Designing a nanobody against a Pseudomonas DUF2591 protein

The surface this nanobody covers on its target, a DUF2591 domain-containing protein from the Pseudomonas aeruginosa group, is made of strands and their neighbouring loops. The strands display two tryptophans and a stretch of backbone available for hydrogen bonding, while the loops are rich in aspartate and glutamate.

Target sequence: MALHGSMVEVRASDLEGVALDWAVANAKTGKVLVFPEGEHFPPDGSISLNDDDFTLWLNDGEGDSEWWSPSTLWSQCGPLLDEHILSLRVAVEPKAGWEAVGGVKYSATAKDRDGCEKMAFGDTRMVATCRAVVEAELGALVSVPAELLC

Starting nanobody: QVQLQESGGGLVQAGGSLRLSCAASGRTSSIFSMGWFRQAPGKEREFVATIILSSGSAYYTDSVKGRFTISRDNAKNTVYLQMNSLKPDDTAVYYCAANVNPGKIYRTAGKYNYWGQGTQVTVSS

A model of the two together, with the target as the first chain:
């Protein structure tokens, strides 16, 4: 049984996995579609959610699709970086070892529509990039389907 | 390097059922998804159903949704097409196809990498 309708507000800085990828899709296209069925194919470049298995798909306008996962696929993250990102850096640890975090983090800076810079962090460059794009386009709090947070 | 063999076709009365099988051999670990296409005389090969082998997620053309079910048994490297409530319009040669491109779902026949020889399904009125 597919569950529909529940939206949960999440900080952009906390998004990960498919919820982050969904938020990037929403930022990019303004609307994540229902996974296509039937004779009418969604437009080239649209992104659909399959609510049976909670996977995201980038459509080609001819009925074919590929996984949408810009947080893990450079072929999808790269264009986002080129279009939106002002800087992408290794984050500086403030003290020896960054004991609470445990690893090297990355920061990405994007500019929102008002010209304000938005900085986000992630364990990978792609996650930092995706979070920065989401925050710049959708704001610090983002509504996502609750099913994607499990 | 992948070979596909369909079986289970035959003659059936309208309203009846058939189950098609497609056994894959060779480099089966390279297969991302498998699908079924059909071709009636004088028509182009058309998409019926596809399944992602790792997740079991399945996708159907509208005319078969609710009547046909695609499934897989990864231990046997086999996919099935359970066809219920068959109609004369379902009469065709059914072809199994394998896609070895990770993260792709294809309804376009020309994008599938490997094909079986086909099995005839005939639905009498």
């Amino acid at each position: 049984m597919a569950l529909h309708g529940s939206m949960v507000e999440v900080r952009a800085s906390d998004l990960e996995g498919v919820a982050l990828d969904w938020a990037v899709a929403n930022a990019k296209t303004g609307k994540v579609l229902v996974f296509p069925e039937g004779e009418h194919f969604p437009p080239d470049g649209s992104i659909s959610l399959n609510d049976d298995d909670f996977t995201l798909w980038l459509n080609d306008g001819e009925g074919d699709s590929e996984w949408w996962s810009p947080s893990t696929l450079w072929s999808q993250c790269g264009p986002l970086l080129d279009e939106h990102i002002l800087s992408l850096r290794v984050a500086v640890e403030p003290k020896a070892g960054w004991e609470a975090v445990g690893g090297v983090k990355y920061s990405a800076t994007a500019k929102d529509r008002d010209g304000c810079e938005k900085m986000a962090f992630g364990d990978t460059r792609m996650v930092a990039t995706c979070r920065a794009v989401v925050e710049a386009e959708l704001g610090a709090l983002v509504s996502v389907p609750a099913e994607l947070l499990c | 390097q992948v070979q596909l063999q369909e079986s289970g076709g035959g003659l059936v009365q309208a309203g009846g059922s058939l189950r098609l099988s497609c056994a894959a051999s060779g480099r089966t670990s390279s297969i991302f998804s498998m699908g079924w296409f059909r071709q009636a005389p004088g028509k182009e090969r058309e998409f019926v159903a596809t399944i992602i082998l790792s997740s079991g997620s399945a996708y159907y053309t509208d005319s078969v949704k609710g009547r046909f079910t695609i499934s897989r048994d990864n231990a046997k490297n086999t996919v099935y097409l359970q066809m219920n409530s068959l109609k004369p319009d379902d009469t065709a040669v059914y072809y199994c196809a394998a896609n070895v491109n990770p993260g792709k779902i294809y309804r376009t026949a020309g994008k599938y990498n490997y094909w079986g020889q086909g099995t005839q399904v005939t639905v009498s009125s």

All structures and outcomes here are computed, so each verdict reflects a prediction and not a laboratory measurement. Residues are numbered sequentially along each chain, without an antibody numbering scheme.

At the start, the binder's CDR3 loop pairs backbone to backbone with target Ser65 and Trp67 and places lysines beside acidic side chains. CDR2 lies against target Phe35, Asn50 and Trp57, and CDR1 touches Trp67. Every mutation is in the binder, and each variant is compared with its parent, the best design so far.

1. Two CDR3 mutations come together, glycine 103 to aspartate and isoleucine 105 to glutamine. The original residues make backbone hydrogen bonds with target Trp67 and Ser65, respectively, and Ile105 rests against target Trp57. Predicted affinity decreases sharply, and no reliable binding pose emerges. An added negative charge near an acidic surface and a polar group against a tryptophan are both plausible causes.

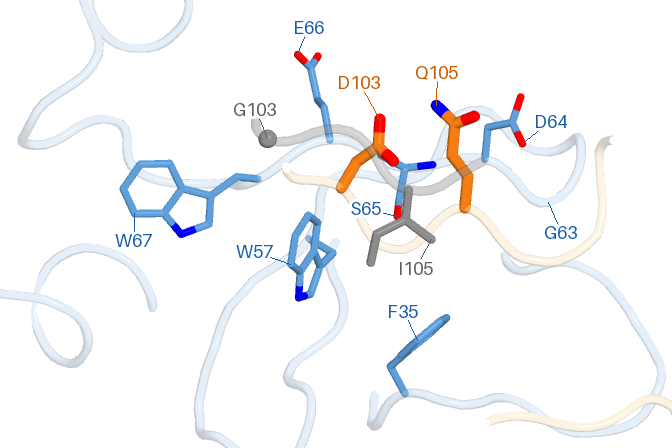
Glycine 103 to aspartate and isoleucine 105 to glutamine near target Trp57, Ser65 and Trp67, with old side chains gray, new ones orange and target residues blue. The close-ups each come from a single predicted structure, whose polar contacts are dashed; some don't hold up in repeat predictions, and the text doesn't count them.

2. In CDR2, serine 57 to asparagine replaces a residue that hydrogen bonds to target Asp53. Predicted affinity is essentially unchanged, and the parent stays. Asparagine touches Asp53 without the hydrogen bond, which suggests that the bond is dispensable.

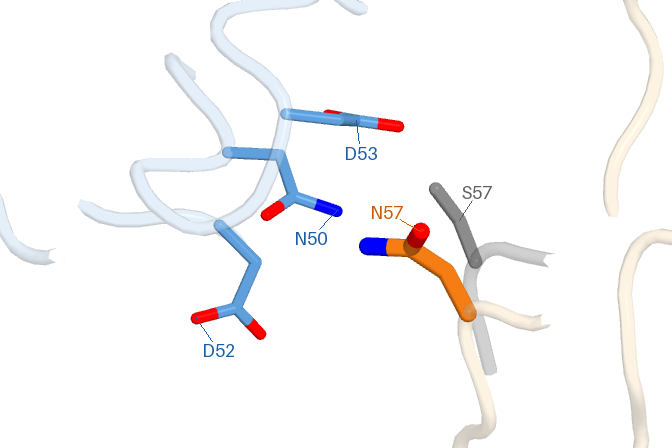
Serine 57 to asparagine beside target Asn50, Asp52 and Asp53.

3. This variant combines isoleucine 52 to tyrosine with lysine 104 to arginine. Ile52, in CDR2, contacts target Trp57, while Lys104, in CDR3, forms a salt bridge with target Glu66. The result is a large decrease in predicted affinity, with no dependable pose. Since arginine preserves the charge, the bulky tyrosine is the likelier cause, although the pair does not separate them.

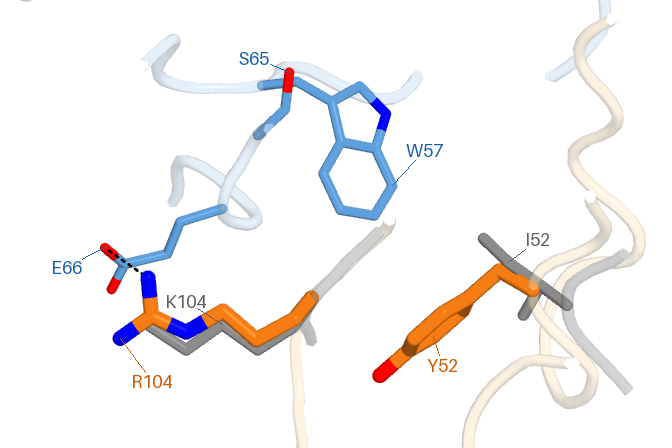
Isoleucine 52 to tyrosine and lysine 104 to arginine near target Trp57 and Glu66.

4. Serine 57 to proline and glycine 103 to tyrosine alter the residues hydrogen bonded to target Asp53 and Trp67, respectively. Predicted affinity decreases. Proline touches Asp53 without bonding, and tyrosine keeps the backbone bond while leaning on Trp67. Binder Phe32 loses its contact with that tryptophan, and binder Tyr59 gains a hydrogen bond to target Trp57. Proline may strain CDR2, but these mixed changes do not settle the cause.

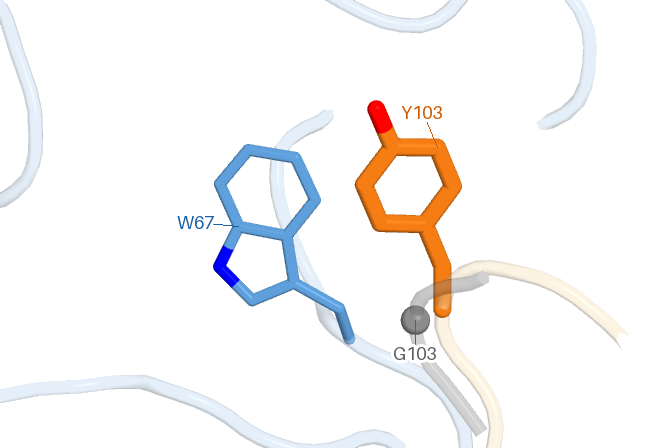
Glycine 103 to tyrosine beside target Trp67.

5. Each CDR receives a mutation: phenylalanine 32 to tyrosine, isoleucine 52 to leucine and threonine 108 to valine. In the parent, the first two touch target Trp67 and Trp57, respectively, and the threonine hydrogen bonds to target Asp64. Predicted affinity decreases steeply, leaving the binder's placement uncertain. Each swap roughly preserves size, so a close fit may be disturbed somewhere, perhaps by leucine's different branching against Trp57.

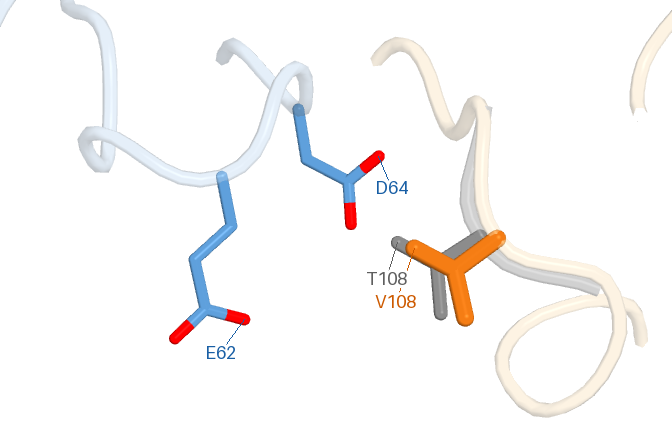
Threonine 108 to valine near target Glu62 and Asp64, with the variant laid onto the parent's pose.

6. Lysine 104 to asparagine changes only the salt bridge partner of target Glu66. A large decrease in predicted affinity follows, and the complex cannot be modelled with confidence. Asparagine is short and neutral, so this position probably needs reach, positive charge or both.

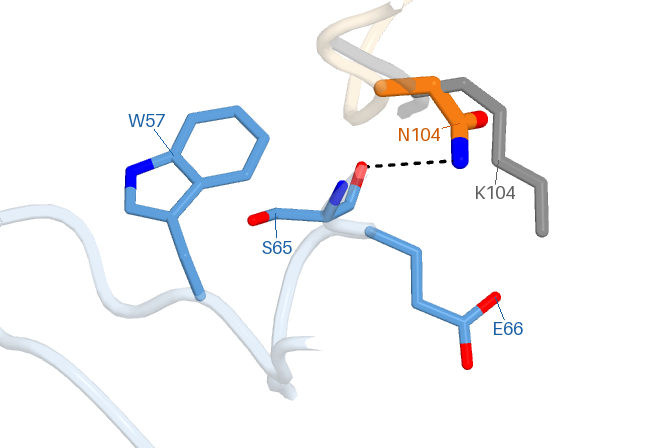
Lysine 104 to asparagine near target Trp57, Ser65 and Glu66.

7. Tyrosine 59 to phenylalanine is paired with glycine 103 to arginine. Tyr59, in CDR2, touches target Phe35 and hydrogen bonds to Asn50, while Gly103 pairs with the backbone of target Trp67. Predicted affinity increases, and this variant becomes the parent. Phe59 gives up the hydrogen bond and sits against target Phe35 and Trp57. Arg103 keeps the backbone bond and lies against Trp67, which binder Phe32 no longer touches, and binder Lys111 loses its salt bridge to target Asp60. Better aromatic packing and added positive charge could each help, but neither is tested alone.

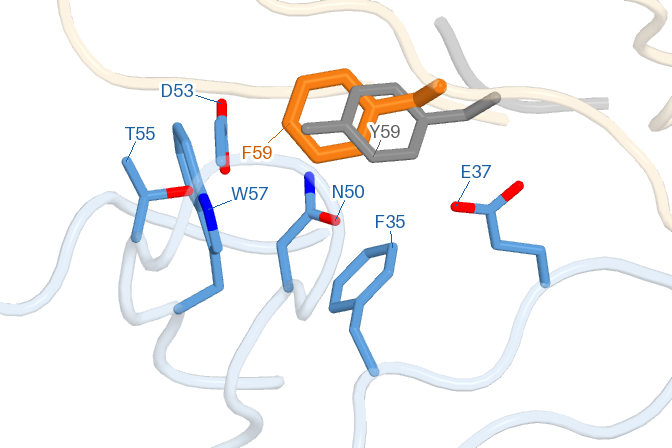
Tyrosine 59 to phenylalanine among target Phe35, Asn50 and Trp57.

8. The mutations here are phenylalanine 59 to serine, arginine 103 to tyrosine and tyrosine 106 to arginine. Phe59 contacts target Phe35 and Trp57, Arg103 contacts target Trp67, and Tyr106 in CDR3 lies against target Asp64. Predicted affinity decreases greatly, with no trustworthy pose. Removing the ring at binder position 59 may leave a gap, though either CDR3 change could contribute.

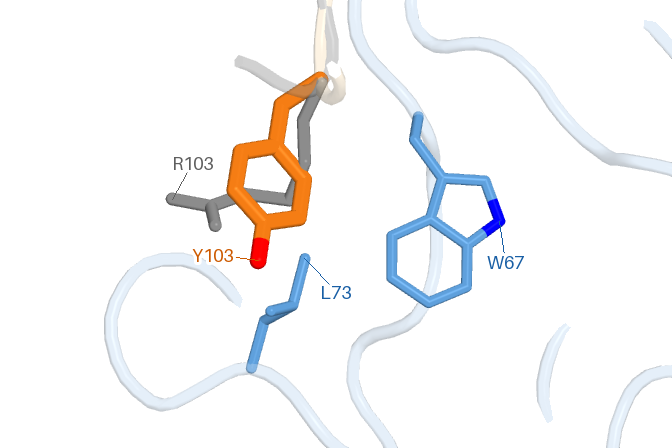
Arginine 103 to tyrosine beside target Trp67 and Leu73.

9. Arginine 103 to histidine puts a ring where the arginine meets target Trp67. Predicted affinity holds about level, so arginine is retained. Histidine preserves both the packing and the backbone bond. Because it is usually neutral, a full positive charge seems unnecessary here.

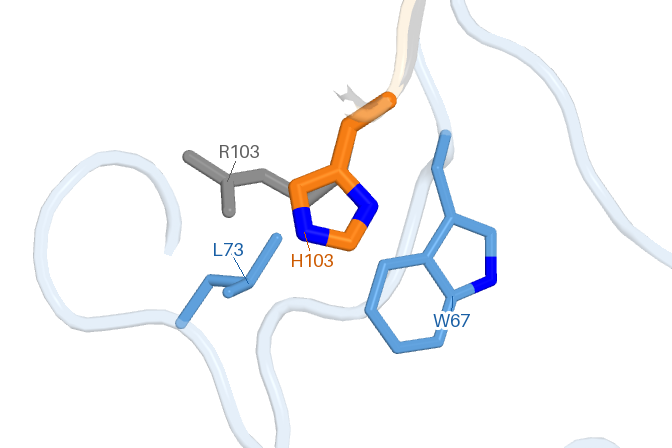
Arginine 103 to histidine beside target Trp67 and Leu73.

10. This variant carries isoleucine 52 to serine, phenylalanine 59 to leucine and lysine 104 to arginine. Both CDR2 residues touch target Trp57, Phe59 also meets target Phe35, and the lysine pairs with target Glu66. There is a steep decrease in predicted affinity, and the pose is unresolved. Two smaller side chains may cover the target's aromatic patch too poorly.

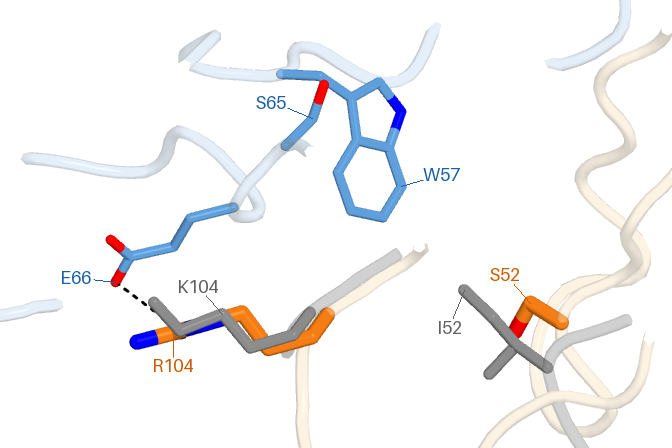
Isoleucine 52 to serine and lysine 104 to arginine near target Trp57 and Glu66.

11. Lysine 104 to arginine now appears alone, at the salt bridge with target Glu66. Predicted affinity stays about the same, and the parent keeps its lysine. Arginine makes the same bridge, so either long, positive side chain appears to serve. This points to the accompanying CDR2 mutations as the likely trouble in variants 3 and 10.

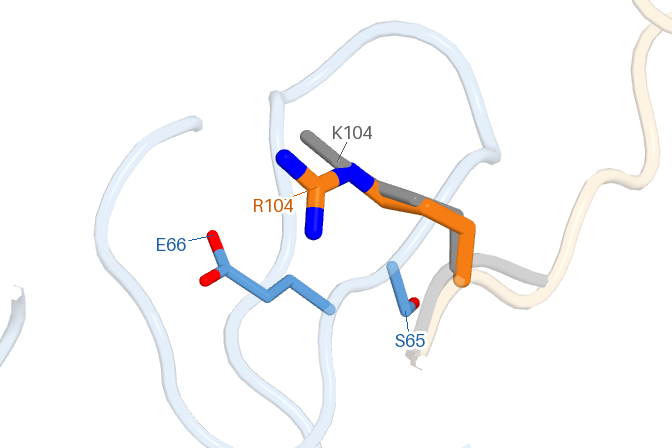
Lysine 104 to arginine beside target Ser65 and Glu66.

12. Serine 57 to arginine replaces the small hydrogen bond partner of target Asp53 with a long, positive one. Predicted affinity decreases sharply, and no reliable pose is found. The charge would seem to suit the nearby aspartates, so lack of room is the more plausible explanation.

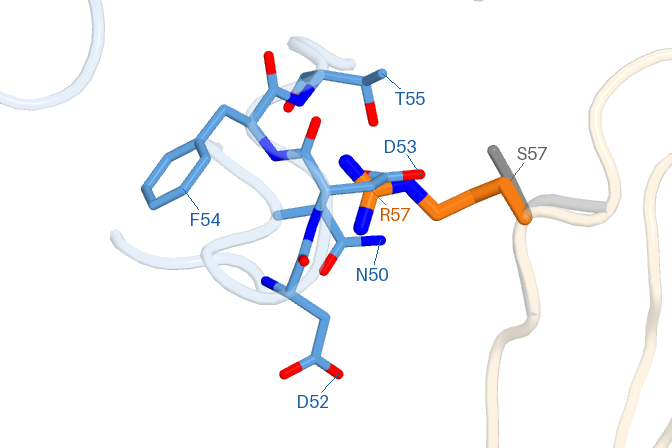
Serine 57 to arginine near target Asn50, Asp52 and Asp53, with the variant laid onto the parent's pose.

13. Phenylalanine 32 to tyrosine, serine 57 to glycine and isoleucine 105 to leucine come together. Phe32 has no stable contact in this parent, Ser57 bonds to target Asp53, and Ile105 touches target Trp57 and pairs with the Ser65 backbone. The outcome is an increase in predicted affinity, and all three are carried forward. Tyr32 grazes target Trp57, and Gly57 only brushes Asp53. Leu105 keeps the isoleucine's contacts and adds packing against Ser65. Binder framework residues Asp62 and Lys65 reach target Pro36, while binder Lys104 loses its packing against target Glu66. A better leucine fit or a more flexible CDR2 could explain the gain.

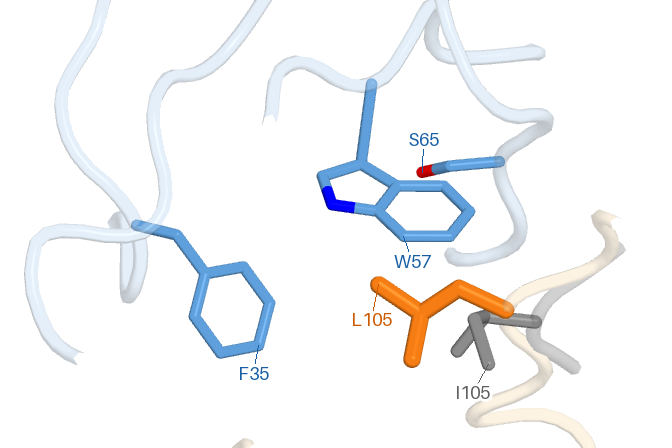
Isoleucine 105 to leucine among target Phe35, Trp57 and Ser65.

14. Arginine 107 to lysine alters a CDR3 residue that touches target Phe35, forms a salt bridge with Glu37 and hydrogen bonds to Gly63 and Asp64. Predicted affinity decreases greatly. Lysine retains the packing and the backbone bond to Asp64, but loses the bridge and the bond to the Gly63 backbone. Charge alone is apparently insufficient: arginine's flat guanidinium group can engage several partners in ways that a single amine cannot.

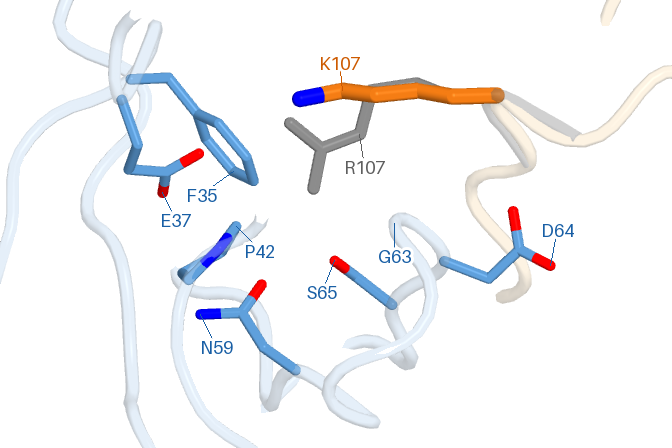
Arginine 107 to lysine among target Phe35, Glu37, Gly63 and Asp64.

15. Glycine 57 to serine accompanies lysine 111 to alanine. The glycine lightly touches target Asp53, and the lysine, in CDR3, forms a salt bridge with target Asp64. Predicted affinity shows a large decrease, without a dependable pose. Earlier parents carry Ser57, so suspicion falls on the missing bridge, although reversing the glycine mutation may also cost something.

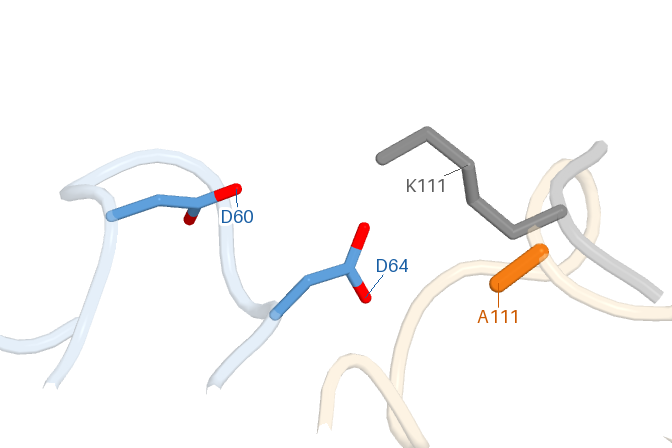
Lysine 111 to alanine near target Asp60 and Asp64, with the variant laid onto the parent's pose.

16. This variant joins tyrosine 32 to glutamine, phenylalanine 59 to tyrosine and arginine 107 to lysine. Tyr32 skims target Trp57, Phe59 contacts target Phe35, Asn50 and Trp57, and Arg107 links target Glu37 and Gly63. Predicted affinity decreases steeply. Gln32 makes no lasting contact, and Lys107 lacks the arginine's side-chain bonds and its contact with Phe35. Tyr59 hydrogen bonds to Asn50 and Trp57, and binder Ser55 to target Asp53, but the framework loses a contact with target Pro36 and a salt bridge with Asp51. Given variant 14, losing the arginine could suffice to explain the result.

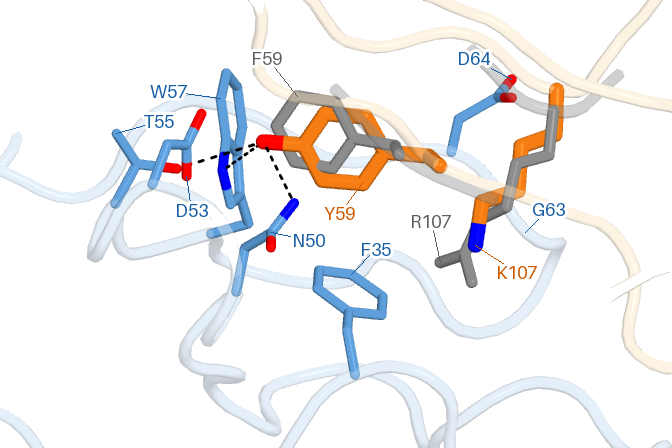
Arginine 107 to lysine and phenylalanine 59 to tyrosine near target Phe35, Asn50, Trp57 and Gly63.

17. Arginine 107 to asparagine puts a short amide at the position linking target Glu37 and Gly63. Predicted affinity decreases sharply, and the binder has no well-defined placement. Asparagine can hydrogen bond, but it lacks the charge and probably the reach that this site favors.

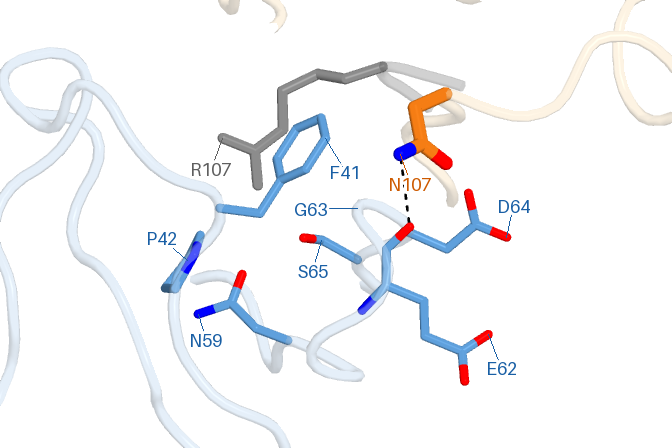
Arginine 107 to asparagine near target Asn59, Gly63 and Asp64.

18. Threonine 108 to leucine changes a CDR3 residue whose backbone and side chain both hydrogen bond to target Asp64. Predicted affinity increases, and the mutation is kept. Leucine gives up both bonds and settles against target Phe41. Elsewhere, binder Phe47 meets target Phe35, the backbone of binder Ala58 bonds to target Asp52, and binder Lys104 regains its packing against target Glu66. The framework contacts with target Pro36 disappear, as does the backbone bond from binder Arg107 to Asp64. Burying nonpolar surface, perhaps with a small shift of the binder, seems to outweigh these losses.

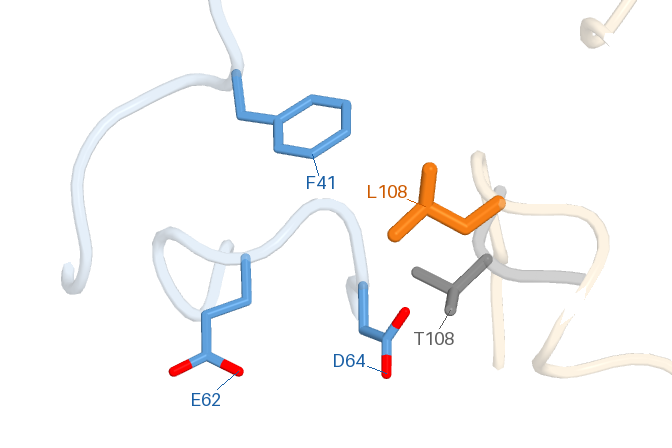
Threonine 108 to leucine near target Phe41, Glu62 and Asp64.

Variant 18 is the best design overall, with predicted affinity far above that of the start. It carries phenylalanine 32 to tyrosine, serine 57 to glycine, tyrosine 59 to phenylalanine, glycine 103 to arginine, isoleucine 105 to leucine and threonine 108 to leucine, and its interface is modelled with confidence.

Final nanobody: QVQLQESGGGLVQAGGSLRLSCAASGRTSSIYSMGWFRQAPGKEREFVATIILSSGGAFYTDSVKGRFTISRDNAKNTVYLQMNSLKPDDTAVYYCAANVNPRKLYRLAGKYNYWGQGTQVTVSS

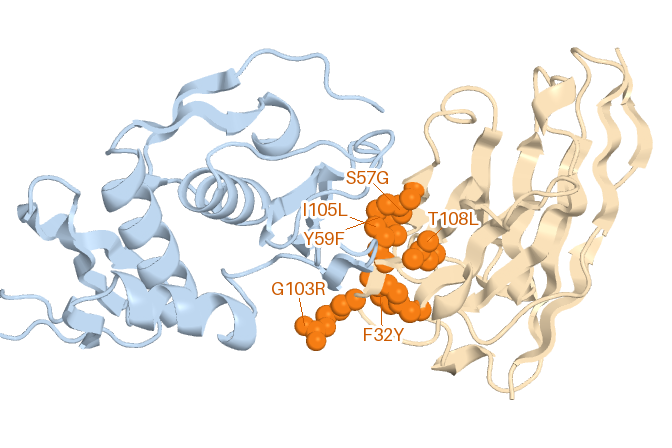
The whole final complex, with the target pale blue, the binder pale orange and side chains that differ from the start shown as orange spheres.

Against this target, the predictions favor nonpolar side chains on the aromatic surface. Binder Ile52, Phe59 and Leu105 cover target Trp57, the latter two join framework Phe47 on target Phe35, and binder Leu108 meets target Phe41. Of these, only Leu108 is tested alone. Every variant that replaces Ile52, or puts serine at 59 or glutamine at 105, fares much worse, though always alongside other mutations. CDR3 also holds the target through backbone bonds at positions 103 and 105, with arginine or histidine serving about equally at 103.

Around that core, the predictions favor precisely placed positive groups on the binder: arginine at 107 for target Glu37 and the Gly63 backbone, lysine or arginine at 104 for target Glu66, and probably lysine at 111 for target Asp64. Binder position 57 is best kept compact, as glycine, serine or asparagine. The changes to avoid are lysine or asparagine at 107, a short neutral residue at 104, arginine at 57 and, less certainly, proline at 57 or aspartate at 103.